Student: The target is an HNH endonuclease signature motif containing protein from an unclassified Pseudomonas.

Target sequence: MFFNSFLFYDARPIAVGLPGVRTEEIVYTKRPPAETRELRNVFDRKVRPDYLKSLSENPENIQHLKNAGIHDSGISRMQQGKLPSRDWQVHHDLPLDDGGTNSFNNLTLIKNDPYHKVITNYQNTVTRSMKPGDSQTLDWPIIDLDVYPPPLL

Starting minibinder: MAFLNLDGLSEEELVENLKEIEKLIEKGNAHTSEDEEYVYIYIIDKETGGFLALRVKKELYDKAMEKIKKQ

Computed backbone of the complex, before any changes:
């Protein structure tokens, strides 16, 4: 059965393209570029390595990473504060360009292709005309998971 | 793949879906972007918070939209 024949049959979509991603209405306020740059420098230098170590520091977290398809070599890299491979990235749910923070609860380890690309393409689409200081209510994709996509169980 | 590919639809099916998508865009519940090859369509289900991404070849999209505008 082809999903598009059911896309608009009722008030709910028949197929959800990104399971585990929900949208939430937020007030997006574009941050001054200098503040964003400083937060990104701190993220790159300290927060991202610390977050990756935190995801890989005990047996339960390590098993979670294995279930997500991250193998021993990738886990070893995370224990050193490095991305598990070039297929993964650390994503901010609320971006630093907005009111987002470097708090671990605002971060997700996400697979780049296709998931991070889809999410960032949408985010760029709805914000590209905004200037610093602009504020707009937007439907924003939120991932409430440490690792995306969720493991197949 | 995260994108639902609409290239397999007949023109009539594509027109039908794009009419509904246009209504969602008017409400702010859908958005579009494009690159050299595709038009991308993002749909938000405000009731569930669901998020859906679709794509379609530009030539198919343009032909269907031309037909919609003439109706």
């Amino acid at each position: 059965m082809f999903f598009n024949s059911f896309l608009f049959y009722d008030a709910r979509p028949i197929a959800v393209g990104l399971p585990g991603v929900r949208t939430e209405e937020i007030v997006y306020t574009k941050r001054p570029p200098a503040e964003t740059r400083e937060l990104r420098n701190v993220f790159d230098r300290k927060v991202r390595p610390d977050y990756l170590k935190s995801l890989s520091e005990n047996p339960e977290n390590i098993q979670h990473l294995k279930n997500a398809g991250i193998h021993d070599s990738g886990i070893s890299r995370m224990q050193q504060g490095k991305l598990p491979s070039r297929d993964w990235q650390v994503h901010h749910d609320l971006p630093l360009d907005d009111g987002g923070t470097n708090s671990f609860n605002n971060l997700t380890l996400i697979k780049n292709d296709p998931y991070h690309k889809v999410i960032t393409n949408y985010q760029n689409t709805v914000t590209r005309s905004m200037k610093p200081g602009d504020s707009q209510t937007l439907d924003w994709p939120i991932i409430d998971l440490d690792v995306y996509p969720p493991p197949l169980l | 793949m995260a994108f639902l590919n609409l290239d397999g639809l007949s023109e009539e099916e594509l027109v039908e879906n794009l009419k509904e998508i246009e209504k969602l865009i008017e409400k702010g519940n859908a958005h579009t972007s494009e690159d050299e090859e595709y038009v991308y369509i993002y749909i938000i289900d405000k009731e569930t918070g669901g998020f859906l991404a679709l794509r379609v070849k530009k030539e198919l999209y343009d032909k269907a939209m031309e037909k919609i505008k003439k109706q």

The structures and binding effects here are a model's predictions, plausible perhaps, but not measured.

Binder H31 rests against target Y122 and V126, and binder Y42 against target N121 and Y122. How do H31M and Y42I together alter the interaction?

Tutor: The predicted interaction is greatly diminished, so the starting design remains the baseline. The mutant cannot be placed reliably on the target. Removing two rings beside target Y122 may cost packing, but neither mutation can be blamed alone.

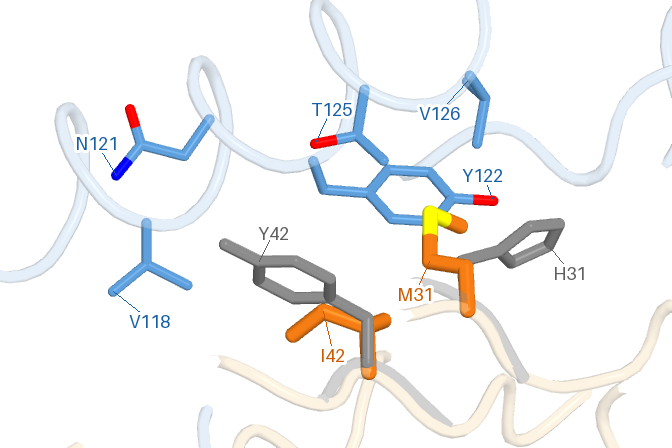
H31M and Y42I overlaid on the baseline pose, with old side chains gray, new ones orange, and target V118, N121, Y122, T125 and V126 blue. Dashes in these pictures mark polar contacts in a single prediction; a bond that most other predictions lack is treated as absent in the text.

Student: Binder I44 contacts target T23, Y122 and D139. What does I44Q do to affinity?

Tutor: It leaves predicted affinity about the same, and is not kept. The binder sits differently, with Q44 just grazing target Y115. The contacts don't explain why this arrangement does as well.

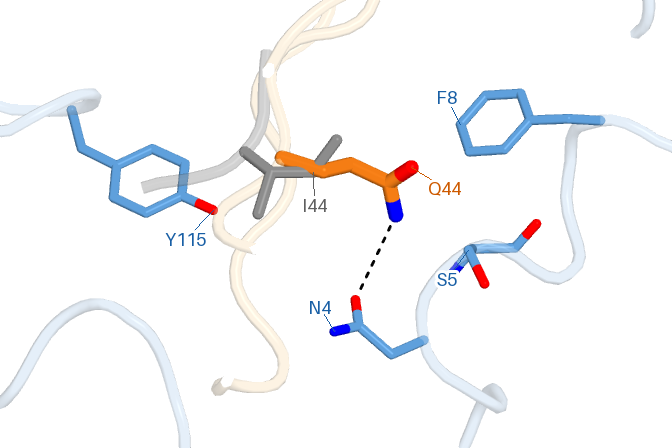
I44Q, with the old binder overlaid on the new pose, near target N4, S5, F8 and Y115.

Student: Binder S33 lies against target T125. Would S33Q strengthen the grip?

Tutor: No, it weakens the modelled grip, and no dependable pose emerges. The longer glutamine may not fit so close to the target helix.

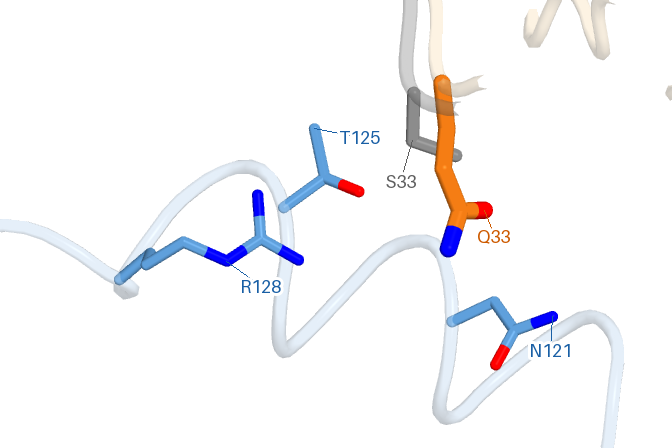
S33Q with target N121, T125 and R128.

Student: Binder A2 touches target P114, while binder D45 only brushes target R12 and P13. How do A2L and D45E change the interaction?

Tutor: The computed interaction is essentially unaltered, so the baseline stays. L2 reaches target L18, P114, Y115 and V118, while E45 has no lasting contact. A gain and a loss might cancel, or both mutations might matter little.

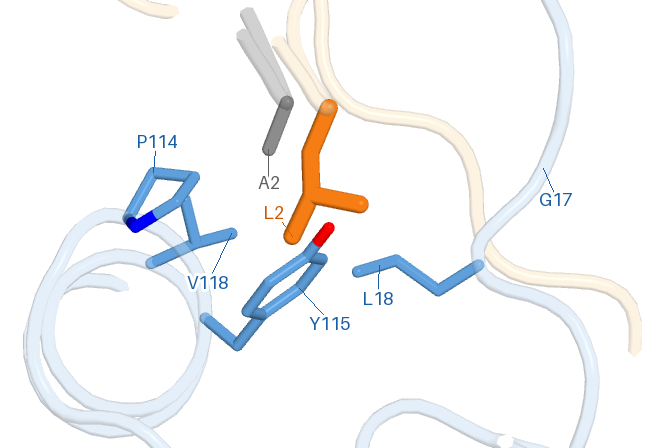
A2L with target G17, L18, P114, Y115 and V118.

Student: Binder E20, in the first helix, meets target F8, and binder Y42 meets target N121 and Y122. What do E20D and Y42F do to affinity?

Tutor: They leave expected affinity roughly where it was, and are not adopted. The shorter D20 loses steady contact, while F42 keeps both partners. That suggests the tyrosine hydroxyl is dispensable.

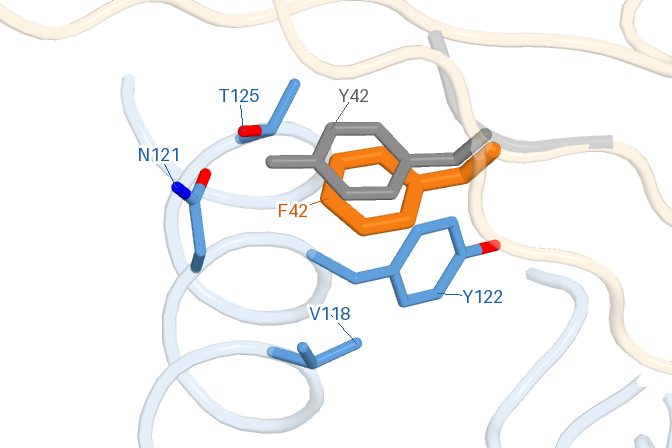
Y42F with target V118, N121, Y122 and T125.

Student: Would I44Y tighten binding, where the binder's isoleucine sits among target T23, Y122 and D139?

Tutor: No, predicted binding weakens, and the binder's placement becomes uncertain. A bulky, rigid ring may be harder to accommodate than either isoleucine or flexible glutamine.

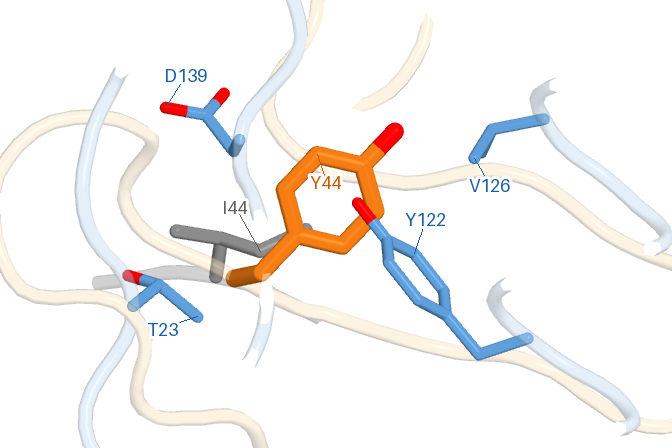
I44Y overlaid on the baseline pose, with target T23, Y122, V126 and D139.

Student: Take binder E20, beside target F8, and binder Y42, beside target N121 and Y122, again. How do E20D and Y42W affect the interaction?

Tutor: The modelled interaction is diminished, with no trustworthy pose. E20D is tolerated alongside Y42F, so suspicion falls on tryptophan, whose double ring may be too large here.

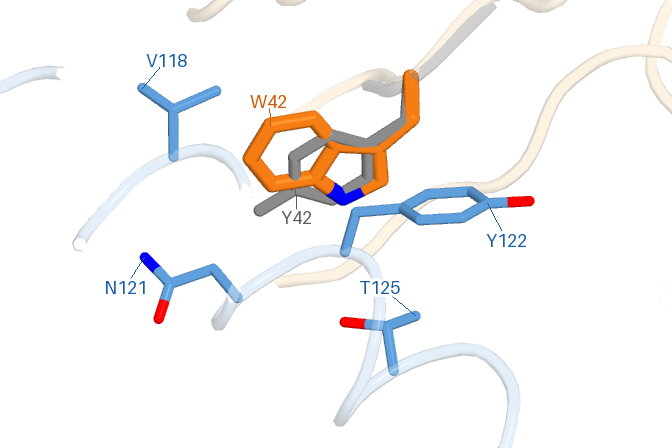
Y42W with target V118, N121, Y122 and T125.

Student: Binder T32 only skims target T125. What does T32H do to affinity?

Tutor: Predicted affinity hardly moves, and the baseline stands. H32 also skims T125, so this side chain probably contributes little. Elsewhere, binder L52 picks up target V16 without evident benefit.

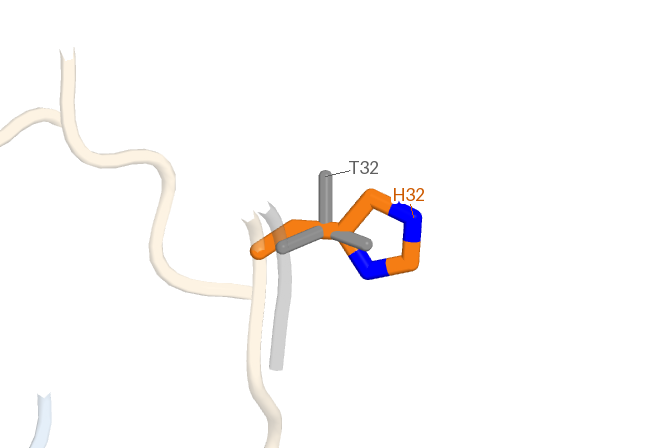
T32H, with no target residue close enough to draw.

Student: Binder S33 contacts target T125, and binder I43 lightly touches target F8. Would S33R with I43F strengthen the hold?

Tutor: No, the hold is expected to weaken, and the mutant has no convincing placement. Arginine may be too long for position 33, as glutamine seems to be, though I43F could also contribute.

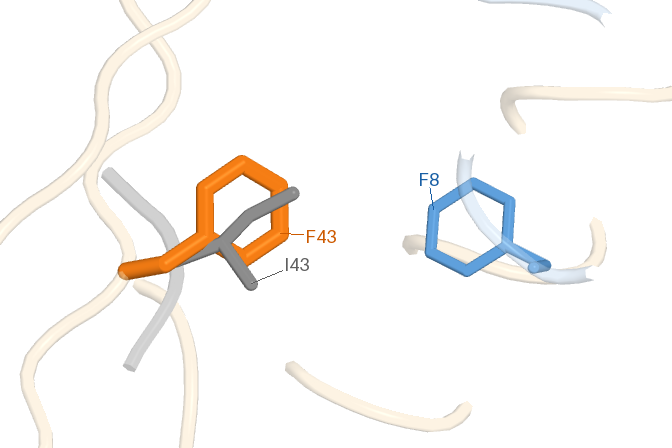
I43F overlaid on the baseline pose, beside target F8.

Student: How does Y42L alone alter the interaction, replacing the binder's ring against target N121 and Y122?

Tutor: The predicted interaction is sharply diminished, leaving no reliable pose. Hydrophobicity alone seems insufficient: branched leucine probably cannot reproduce the flat face that tyrosine or phenylalanine offers the target helix.

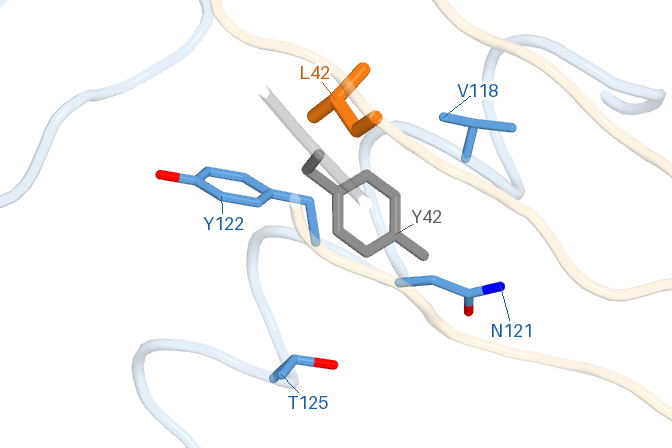
Y42L with target V118, N121, Y122 and T125.

Student: And what does Y42Q, at that same contact with target N121 and Y122, do to affinity?

Tutor: It reduces computed affinity, though less severely than leucine. The pose is again unresolved. Glutamine can form hydrogen bonds, but apparently that is no substitute for a suitably sized ring.

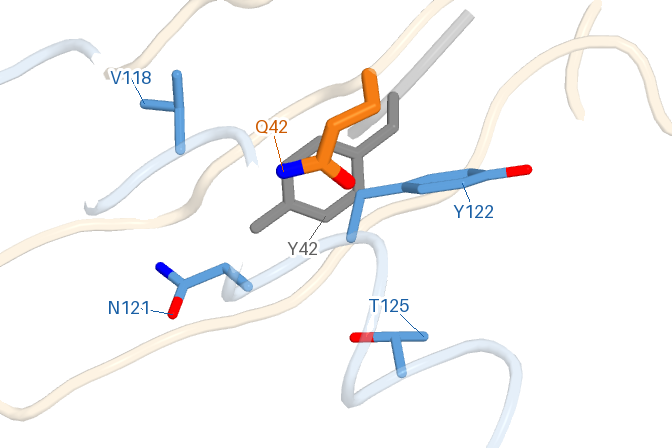
Y42Q with target V118, N121, Y122 and T125.

Student: Binder F51 nestles among target L18, V21, T23 and Y122, and binder S33 touches target T125. Would S33D with F51E improve the grip?

Tutor: No, the modelled grip is far weaker, with no credible pose. Burying glutamate's charge among largely nonpolar neighbours is probably costly, although its effect cannot be separated from that of S33D.

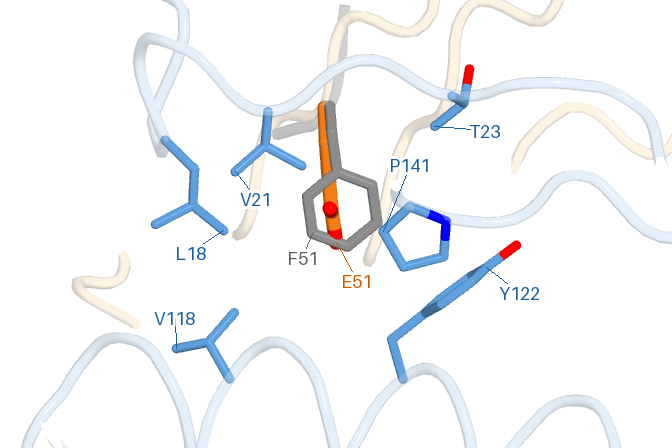
F51E overlaid on the baseline pose, with target L18, V21, T23, V118, Y122 and P141.

Student: How does F51L change the interaction at that patch of target L18, V21, T23 and Y122?

Tutor: The predicted interaction is greatly enhanced, and this mutant becomes the baseline. The pose shifts, and L51 rests on target Y122 while its backbone hydrogen-bonds to the backbone of target L18. A smaller side chain that is still hydrophobic may let the binder's third strand settle closer.

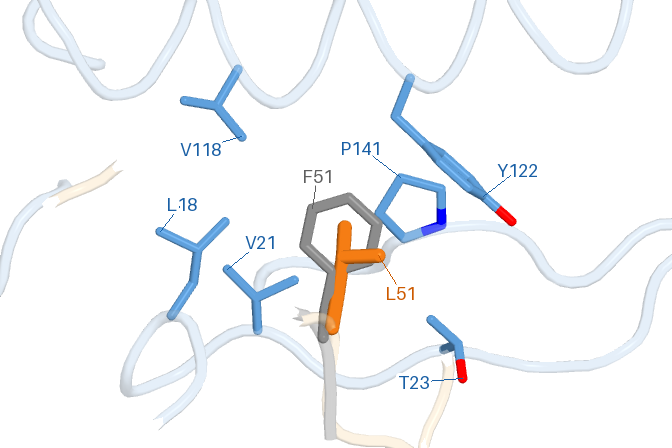
F51L with target L18, V21, T23, V118, Y122 and P141.

Student: In this baseline, binder E16 contacts target F3, and binder L54 contacts target L7. What do E16K and L54P do to affinity?

Tutor: They lower expected affinity. Neither new residue keeps a steady contact, the binder shifts, and its E20, I21 and L24 all lose target F8. Proline lacks a backbone NH and may distort the third strand, but the charge reversal could matter too.

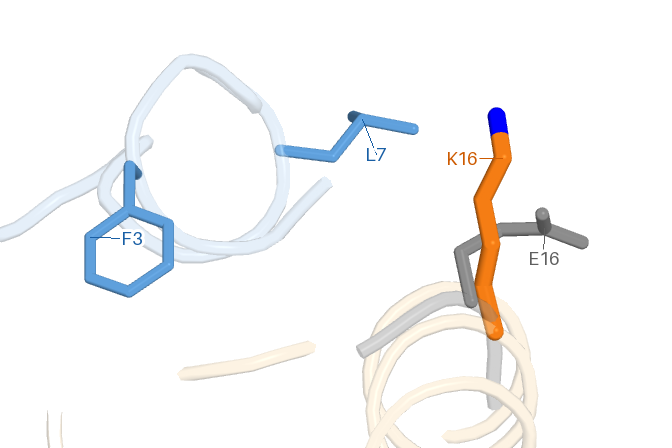
E16K with target F3 and L7.

Student: Binder L24 leans on target F8, and binder G49 hydrogen-bonds through its backbone to target T23. Would L24I with G49V strengthen binding?

Tutor: No, predicted binding is much weaker, and no clear pose remains. Both new side chains branch next to the backbone. That might disturb the helix at position 24 or the pairing with target T23 at position 49, and this mutant cannot distinguish the two.

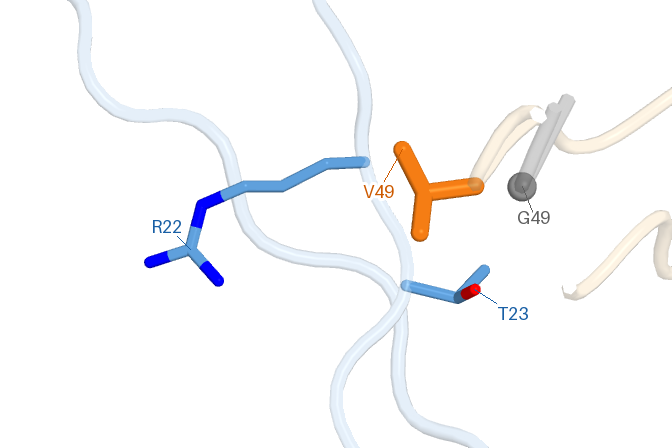
G49V with target R22 and T23.

Student: How do Y42F and G49N alter the interaction, given binder Y42's contacts with target N121 and Y122, and binder G49's backbone bonding to target T23?

Tutor: The computed interaction is enhanced, and both join F51L in the baseline. F42 and N49 preserve those contacts, while binder E47 loses its salt bridge to target R12 and binder L54 loses target L7, so the contacts don't explain the gain. Asparagine can adopt some backbone shapes typical of glycine, which valine resists, but neither mutation earns the credit alone.

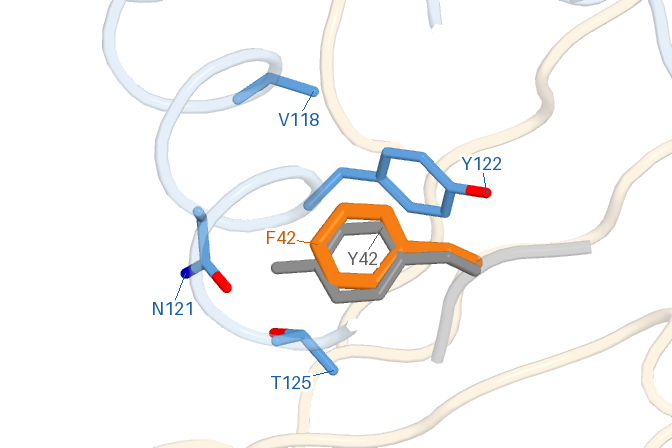
Y42F with target V118, N121, Y122 and T125.

Student: Binder K46, in a loop, forms salt bridges with target E25 and D139. What does K46I do to affinity?

Tutor: It reduces predicted affinity. I46 finds no stable partner, and binder I44 loses contact with target Y122. The lysine's positive charge probably anchors this loop to the acidic pair and helps position the adjoining strand.

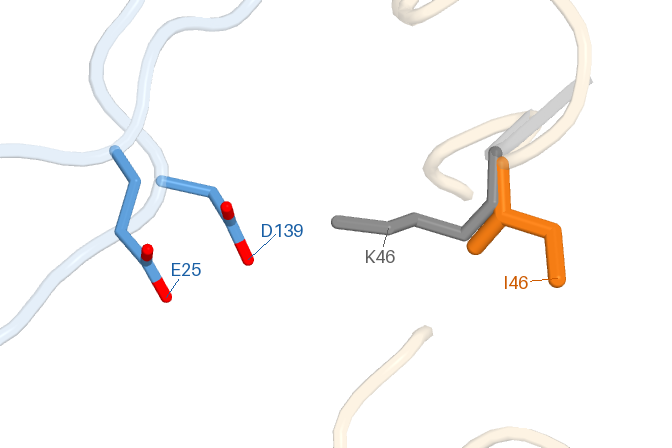
K46I with target E25 and D139.

Student: Neither binder I21 nor binder D45 touches the target consistently in this baseline. Would I21W with D45W tighten the grip?

Tutor: No, the modelled grip loosens. The pose shifts, with W45 lying against target R12 and W21 still lacking a steady partner. The added bulk may disturb the fit by more than the new contact repays.

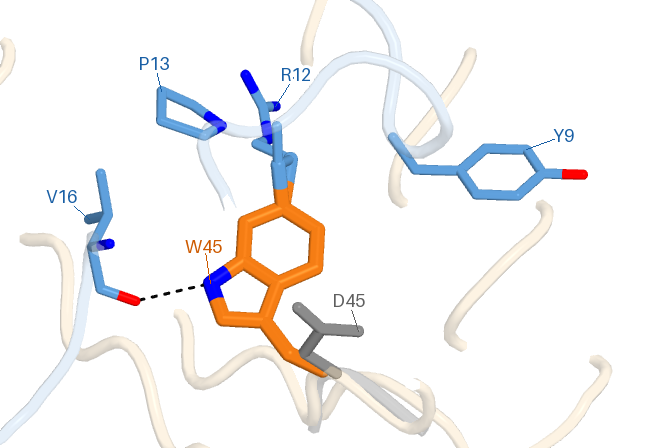
D45W with target Y9, R12, P13 and V16.

Student: Binder F3 sits against target V118. How does F3Y alter the interaction?

Tutor: The predicted interaction is enhanced, and the mutation is kept. Y3 stays against target V118 and adds a hydrogen bond to target N121. Binder E47 also regains its salt bridge to target R12, and binder L54 its contact with target L7. The hydroxyl likely supplies a polar attachment without sacrificing the ring's packing.

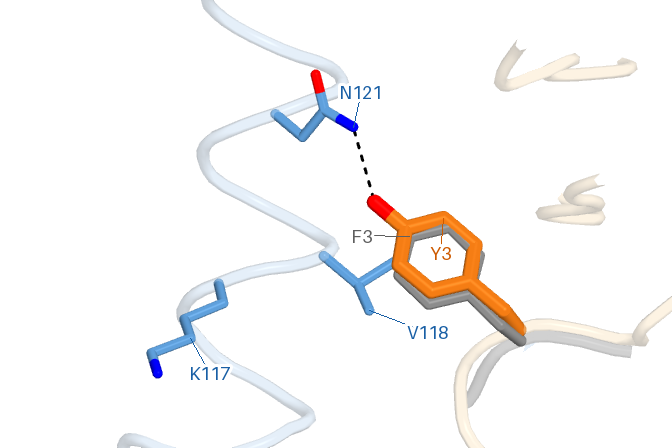
F3Y with target K117, V118 and N121.

Student: Which design comes out best overall?

Tutor: The one carrying F3Y, Y42F, G49N and F51L. It is predicted to bind far better than the start, and its interface is modelled with confidence.

Its sequence is: MAYLNLDGLSEEELVENLKEIEKLIEKGNAHTSEDEEYVYIFIIDKETNGLLALRVKKELYDKAMEKIKKQ

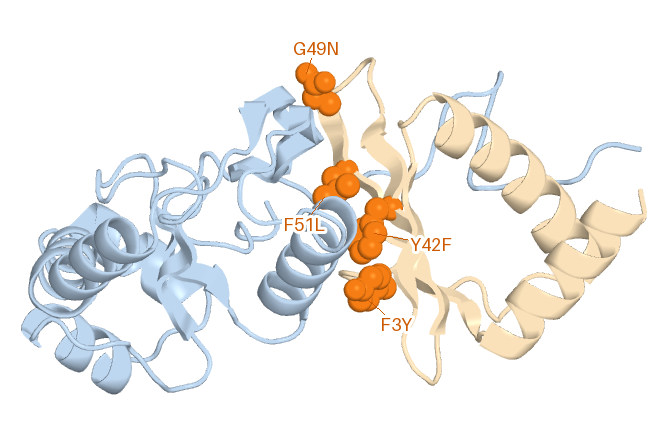
The whole final complex, with the target pale blue, the binder pale orange, and side chains that differ from the start as orange spheres.

Student: So what does this target want from a binder?

Tutor: The predictions favor closely fitted hydrophobic side chains around target Y122: phenylalanine or tyrosine at binder position 42, isoleucine at 44 and, for the largest gain, leucine at 51. Along the same target helix, they favor tyrosine at binder position 3 and a small serine at 33, both hydrogen-bonded to target N121 in the final model.

Around this core, the backbones of binder N49 and L51 pair with target T23 and L18. Binder K46 supplies a positive charge for target E25 and D139, while the binder's acidic D45 and E47 meet target R12. Binder E20, I21 and L24 cover target F8, and binder L54 lies against target L7.

The predictions argue against leucine, glutamine or tryptophan at binder position 42, tyrosine at 44, long side chains at 33, and trading the lysine at 46 for a nonpolar residue. Less certainly, since these come from paired mutations, they disfavor a negative charge at 51, valine at 49 and proline at 54. Throughout, they favor side chains that fit the existing surface over ones that simply add bulk.